# Shaping a nanobody against a Roseobacteraceae divalent cation transporter

Target, possibly a single domain of the transporter: MPYAAFTTLHDAQLARDLARTVVKERLAACVQIGQVTSVFRWDGAVQEEPEFRLLFKTSAEALPNLKARALSDHPYDEPAFWAVEMDTGSDSFFDWIHTETKG

Starting nanobody: QVQLVETGGGLVQPGGSLKLSCAASGSISSFRYMGWYRQAPGKQRELVATMSNNGYIVSEDSVKGRFTISRDNAKNTVYLQMNSLKPEDTAVYYCNAIRGPYHPLQYWGQGTQVTVSS

Predicted starting complex, target first:
Amino acid sequence: MPYAAFTTLHDAQLARDLARTVVKERLAACVQIGQVTSVFRWDGAVQEEPEFRLLFKTSAEALPNLKARALSDHPYDEPAFWAVEMDTGSDSFFDWIHTETKG
Amino acid sequence: QVQLVETGGGLVQPGGSLKLSCAASGSISSFRYMGWYRQAPGKQRELVATMSNNGYIVSEDSVKGRFTISRDNAKNTVYLQMNSLKPEDTAVYYCNAIRGPYHPLQYWGQGTQVTVSS
Repeated sequence: MPYAAFTTLHDAQLARDLARTVVKERLAACVQIGQVTSVFRWDGAVQEEPEFRLLFKTSAEALPNLKARALSDHPYDEPAFWAVEMDTGSDSFFDWIHTETKG
Repeated sequence: QVQLVETGGGLVQPGGSLKLSCAASGSISSFRYMGWYRQAPGKQRELVATMSNNGYIVSEDSVKGRFTISRDNAKNTVYLQMNSLKPEDTAVYYCNAIRGPYHPLQYWGQGTQVTVSS
């Protein structure tokens, strides 16, 4: 089963570097990098901050190694990382994800 | 109120050295990430070197071996030792710091000018 995995960070260059690493190493078939606005509570107040979100399109087989690499190469000491299973999708897209994440 | 104060910029000849300092002031918790960016005239701001709270370092390739980032956690201060300076290093250098456990709260200094010319 394919997974959509995520992390975030503040800098576009750092996001591109991580994305290129995980695709080169076949830990993800694709990484989408998007600028988002995060709204969250911190220090007693609601904060609004821009950041970059990386969406990794990967396989169940690659996901543990993707997580390990993303956490080890992340510039933060306690980064957020999470994933969801892709419940449905086009067959050729799912096949492509599997093919591109074979070690 | 978080304020970042850079010091150490100036005019230096090619091959020279400078050490930049950035101290966080005000009442804050520890930053999980601090570092240096630079912006040359007419160019976009670019990452130079960063360090996480646990010591993980990222540096731009063109400065590796010449610039060394270090951090004094007790003082909430980050340093950039710049050696073998080149005219291409001329830029305003900005301190950047990140707070928050999972989402960045970004803080920027006002910048310090570094000029490398004979």

The site on the target spanned a loop and helix from H10 to D17, a strand surface bearing F40, W42 and E51, and a helix end and loop from L71 to A80. It mixed aromatic rings with acidic side chains.

Every effect on binding described here, like every structure, was computed rather than measured. Numbering is sequential along each chain and follows no antibody scheme. Each mutant was compared with the working design, the best sequence up to that point.

## The CDR2 and CDR3 loops

The binder edits S52G and V58I, both in CDR2, left predicted affinity about the same. Neither the starting nanobody nor this mutant could be placed reliably on the target, so contacts offered no explanation. The start remained the working design.

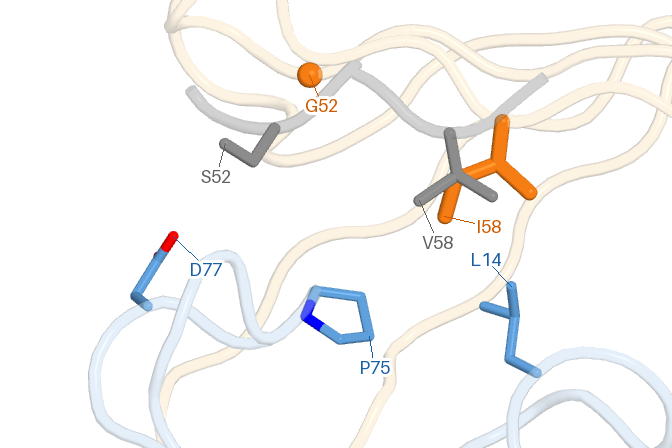
S52G and V58I near target L14, P75 and D77, with old side chains in gray, new ones in orange and target residues in blue. The close-ups each come from a single predicted structure, whose polar contacts are dashed; the text follows the consensus of the predictions, so the two can differ.

Y102D, in CDR3, was disfavored by the calculation. It exchanged an aromatic ring for a short acid, but with the pose still uncertain, no particular contact could be blamed.

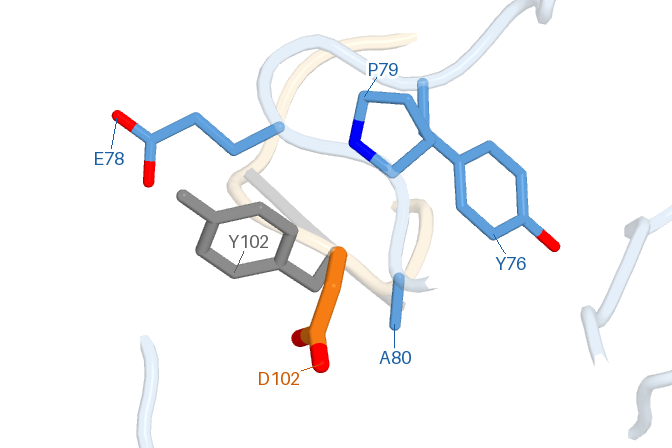
Y102D beside target Y76, E78, P79 and A80.

Pairing V58I with G100F in CDR3 was predicted to weaken binding. Again no dependable pose emerged, and the effects of the two edits could not be separated.

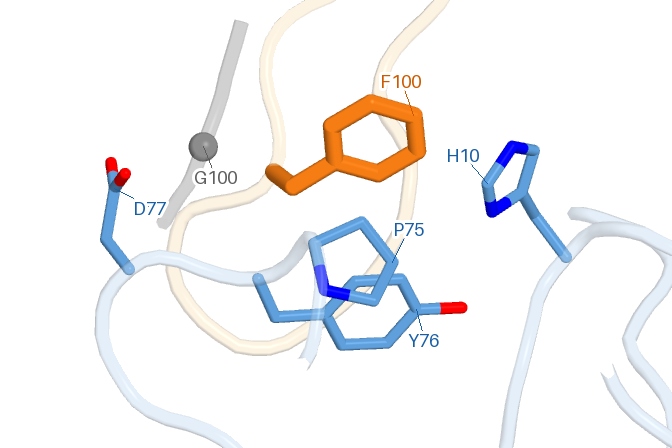
G100F near target H10, P75, Y76 and D77, with the old binder laid onto the new pose.

With Y56R in CDR2 and P104A in CDR3, the modelled interface improved. A defined pose appeared, in which binder R56 lay against target D73 and hydrogen-bonded to its backbone. Binder A104 rested on target H10 and Y76 and made a backbone hydrogen bond to E51. Alanine has the backbone NH that proline lacks, which may have mattered, although neither edit was tested alone. Both were carried forward.

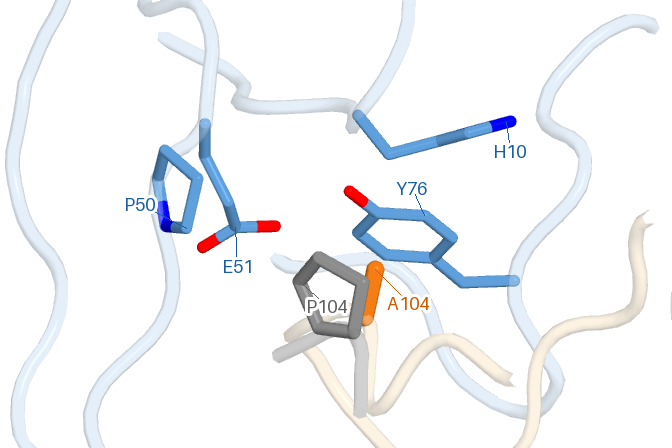
P104A among target H10, P50, E51 and Y76.

## CDR1 and CDR3 at the aromatic surface

The next mutant combined Y33S in CDR1 with R99G and P101D in CDR3, and predicted affinity increased greatly. Binder Y33 had packed against target H10, L14 and P75, whereas serine found no lasting partner. Binder R99 had only grazed target W42 and D77, and glycine still grazed W42. Position 101 leaned on that tryptophan before and after.

Elsewhere, binder S27 gained a hydrogen bond to target D43, and binder I28 settled against W42 and D43. Binder R56 and A104 lost their packing with target D73 and H10, respectively. Removing bulky side chains may have let CDR1 seat differently, but the credit belonged to the set. All three edits entered the working design.

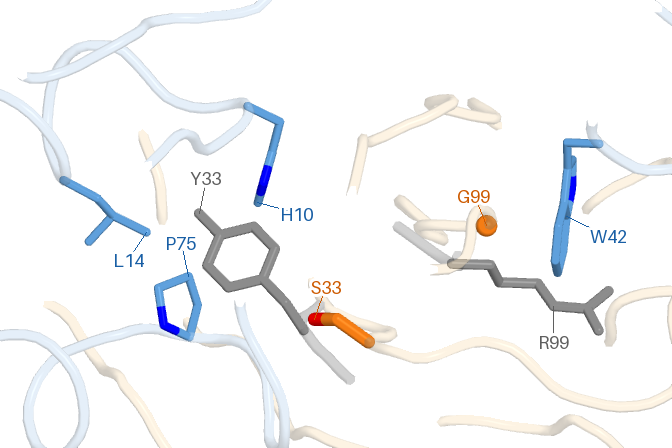
Y33S and R99G with target H10, L14, W42 and P75.

Y102F made no appreciable difference to the calculation and was not kept. Either ring sat against target A80, suggesting that the hydroxyl contributed little. A new contact between binder V58 and target L14 brought no evident benefit.

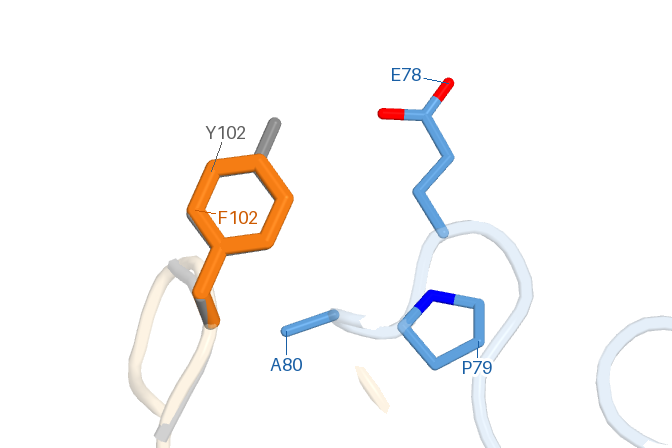
Y102F next to target E78, P79 and A80.

## Backbone hydrogen bonds at CDR2 and CDR3

The modelled interaction got much weaker with R56T. The binder's arginine had hydrogen-bonded to the backbone of target L71 and H74, while threonine merely brushed S72 and H74. It was probably too short to reach those backbone groups, and a new bond from binder R32 to the backbone of target E78 did not compensate.

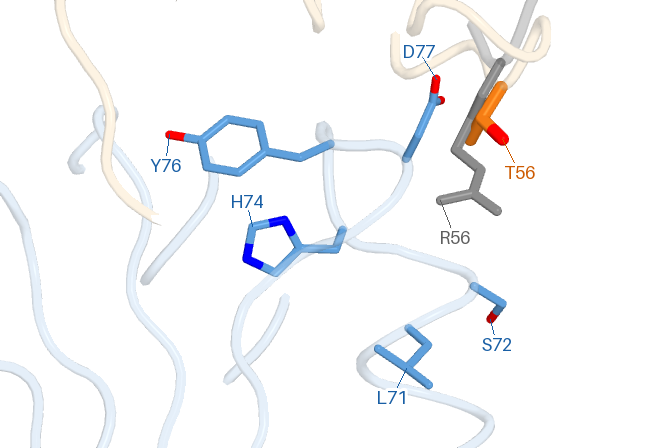
R56T facing target L71, S72, H74, Y76 and D77.

A104N decreased predicted affinity. In place of alanine's backbone bond to target E51, asparagine hydrogen-bonded to E51 and Y76 and packed against both, as well as L9 and H10. Binder S33 also reached target Y76, but binder H103 lost its packing against target E51. The larger polar residue may have disturbed its neighbor, or paid more to shed water than its bonds returned.

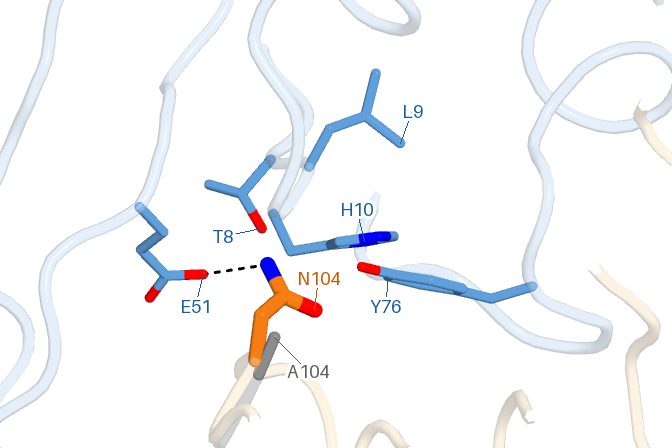
A104N surrounded by target T8, L9, H10, E51 and Y76.

A mutant carrying N53F in CDR2 plus G100T and A104G was strongly disfavored. Binder F53 made a backbone hydrogen bond to target D77, and binder T100 pressed on target W42, where the old residues had made only glancing contact. G104 kept the backbone bond to target E51.

Binder R32 traded packing against target Y76 for a salt bridge to D77, and binder D101 gained contacts with target Y76 and E78. However, binder R56 lost its bond to target L71, and binder H103 left target S38. Those losses may have outweighed the gains, though no single edit could be held responsible. The working design stayed as it was.

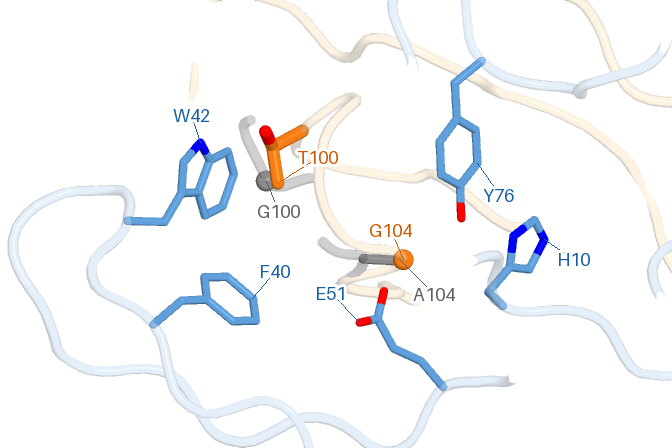
A104G and G100T with target H10, F40, W42, E51 and Y76.

## The nonpolar patches at target L14 and W42

V58I on its own was predicted to strengthen binding, and it was kept. Valine had touched target P75, while isoleucine spanned both P75 and L14. Its extra carbon plausibly filled this nonpolar patch better, even though binder R56 lost its bond to the backbone of target L71. In the earlier mutants, the companion edits or the lack of a settled pose may have hidden the benefit.

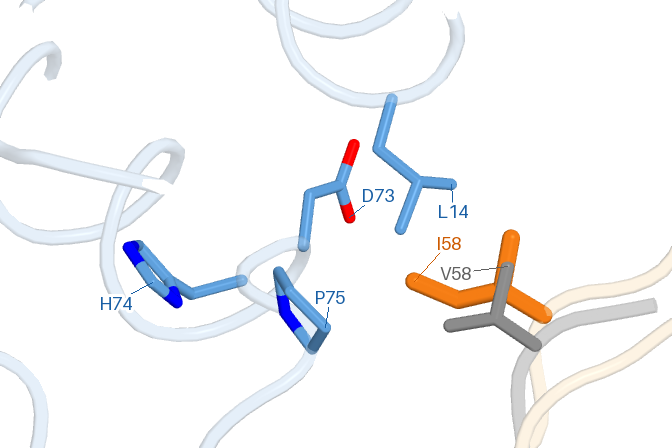
V58I beside target L14, D73, H74 and P75.

The calculation favored L105Y in CDR3, which also joined the working design. Leucine had lain across target F40, Q47 and E49, and tyrosine kept those partners while adding W42. A broad ring with a polar tip seemed to suit a surface where aromatic and polar residues met.

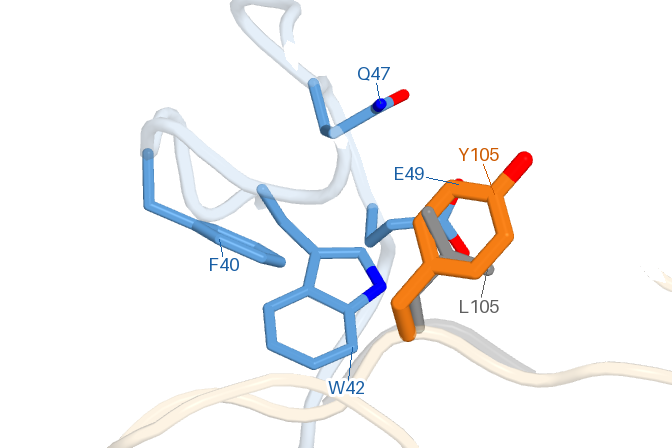
L105Y against target F40, W42, Q47 and E49.

## The middle of CDR3

With Y102P, the modelled interface deteriorated. Both residues contacted target A80, so the contacts did not explain the result. Proline may have constrained the loop or offered less surface than an aromatic ring.

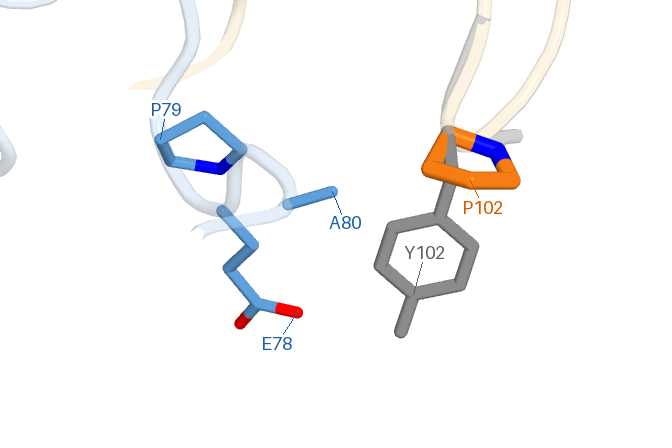
Y102P near target E78, P79 and A80.

Y102F, tried on the updated working design, again left predicted affinity essentially unchanged. Packing against target A80 persisted, consistent with the ring mattering more than its hydroxyl. Tyrosine stayed.

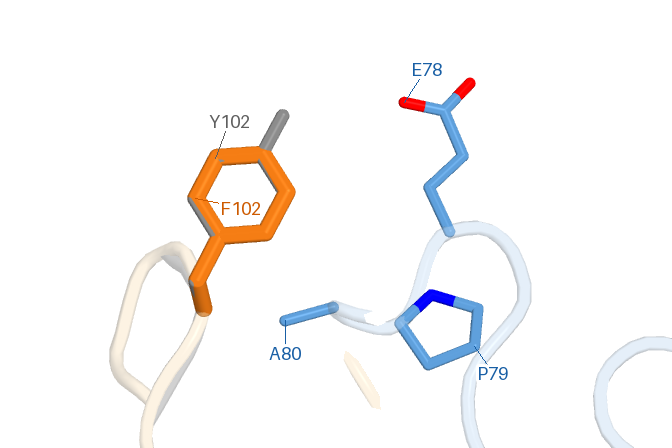
Y102F alongside target E78, P79 and A80.

The calculation was indifferent to D101N, which was not adopted. Aspartate by now only skimmed target W42, as did asparagine, while binder Y102 picked up target P79. The negative charge at 101 therefore appeared dispensable.

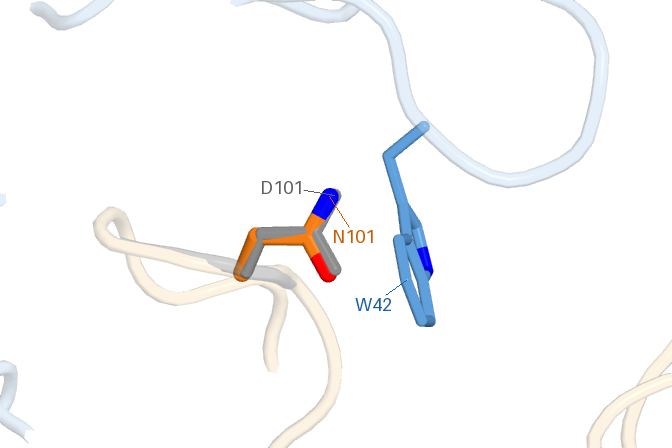
D101N and target W42.

## Around target D77 and W42

R56H left the modelled interaction about as strong as before. In the working design, arginine hydrogen-bonded to the backbone of target S72, H74 and Y76, and histidine kept only the S72 bond. Set beside threonine, this suggested that reaching the backbone mattered more than bonding to it extensively. Arginine was retained.

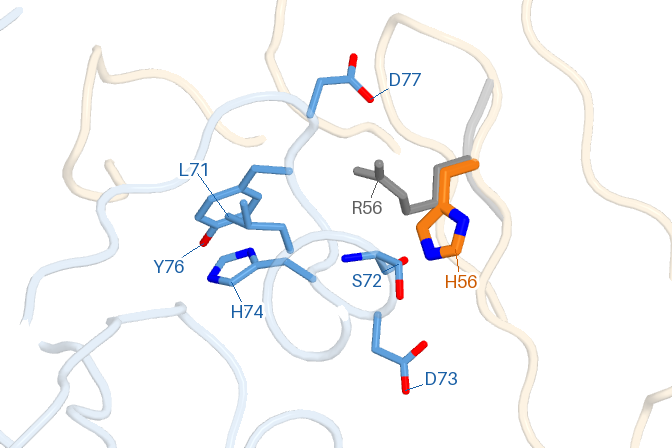
R56H along target L71, S72, D73, H74, Y76 and D77.

Together, S52E, R56K and Y102F were predicted to weaken binding sharply. Binder S52 had hydrogen-bonded to target D77, whereas glutamate lay against P75 and Y76 instead. Binder N54 also lost its bonds to D77. Lysine kept the backbone bonds to target S72 and H74 but not Y76. Binder F102 touched target E78 as well as A80, and binder A104 gained packing against target Y76.

Placing an acid near target D77 was a plausible cause, especially as Y102F alone had been neutral, but neither S52E nor R56K was isolated.

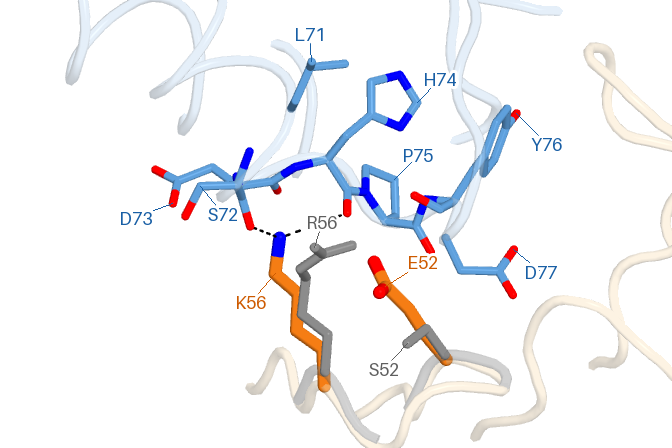
R56K and S52E with the target stretch from L71 to D77.

Predicted affinity decreased steeply with G100K. Lysine packed against target W42, which glycine had scarcely reached, and binder Y102 gained target P79, but binder H103 lost its packing against target E51. Every mutant with a side chain at 100 had been disfavored, so the loop may have needed glycine's small size or flexibility, though only lysine was tested alone.

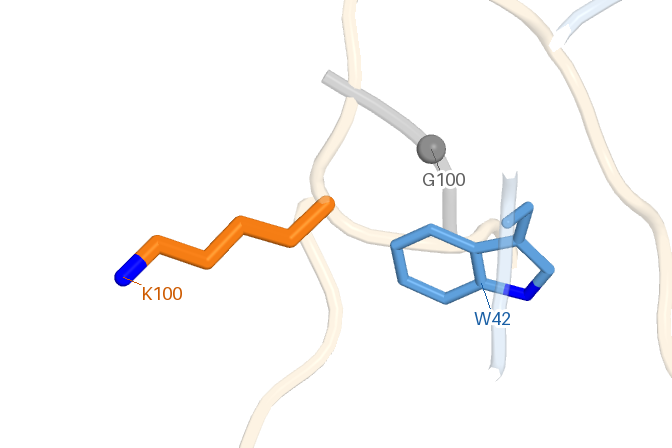
G100K next to target W42.

## The whole interface

The best design overall was the one reached with L105Y, carrying Y33S, Y56R, V58I, R99G, P101D, P104A and L105Y. The calculation strongly favored it over the start, and its interface was predicted with confidence.

Final sequence: QVQLVETGGGLVQPGGSLKLSCAASGSISSFRSMGWYRQAPGKQRELVATMSNNGRIISEDSVKGRFTISRDNAKNTVYLQMNSLKPEDTAVYYCNAIGGDYHAYQYWGQGTQVTVSS

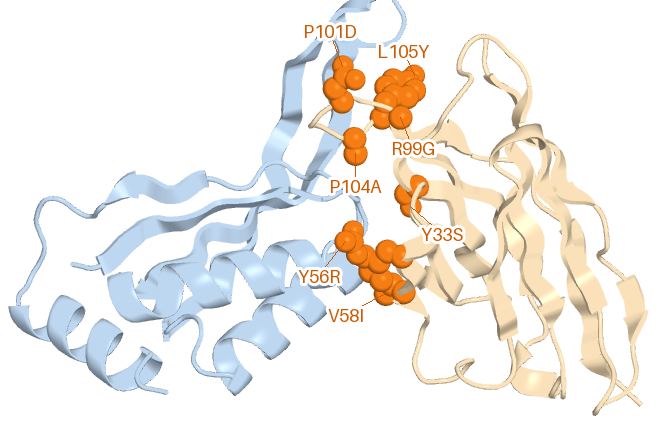
The final complex, with the target in pale blue, the binder in pale orange and side chains that differ from the start as orange spheres.

In CDR2, the predictions favored a hydrogen-bonding residue at 56 that could reach the target's backbone, either arginine or histidine, and isoleucine at 58 over target L14 and P75. The small polar residues S52 and N54 engaged target D77.

In CDR3, they favored glycine at 100, an aromatic ring at 102, alanine at 104 and tyrosine at 105 across target F40 and W42, with binder H103 held against target E51. Binder S33, G99 and D101 were favored as a group, accompanied by contacts from CDR1 to target W42 and D43. Framework residues Y37, L47 and E60 met the target between H10 and D17 but were never varied.

The predictions argued against threonine at 56, lysine at 100, proline or aspartate at 102, asparagine at 104 and, less certainly, an acid at 52. Extra contacts alone were a poor guide: several disfavored mutants gained them while loosening the binder's modelled hold on target E51 or D77.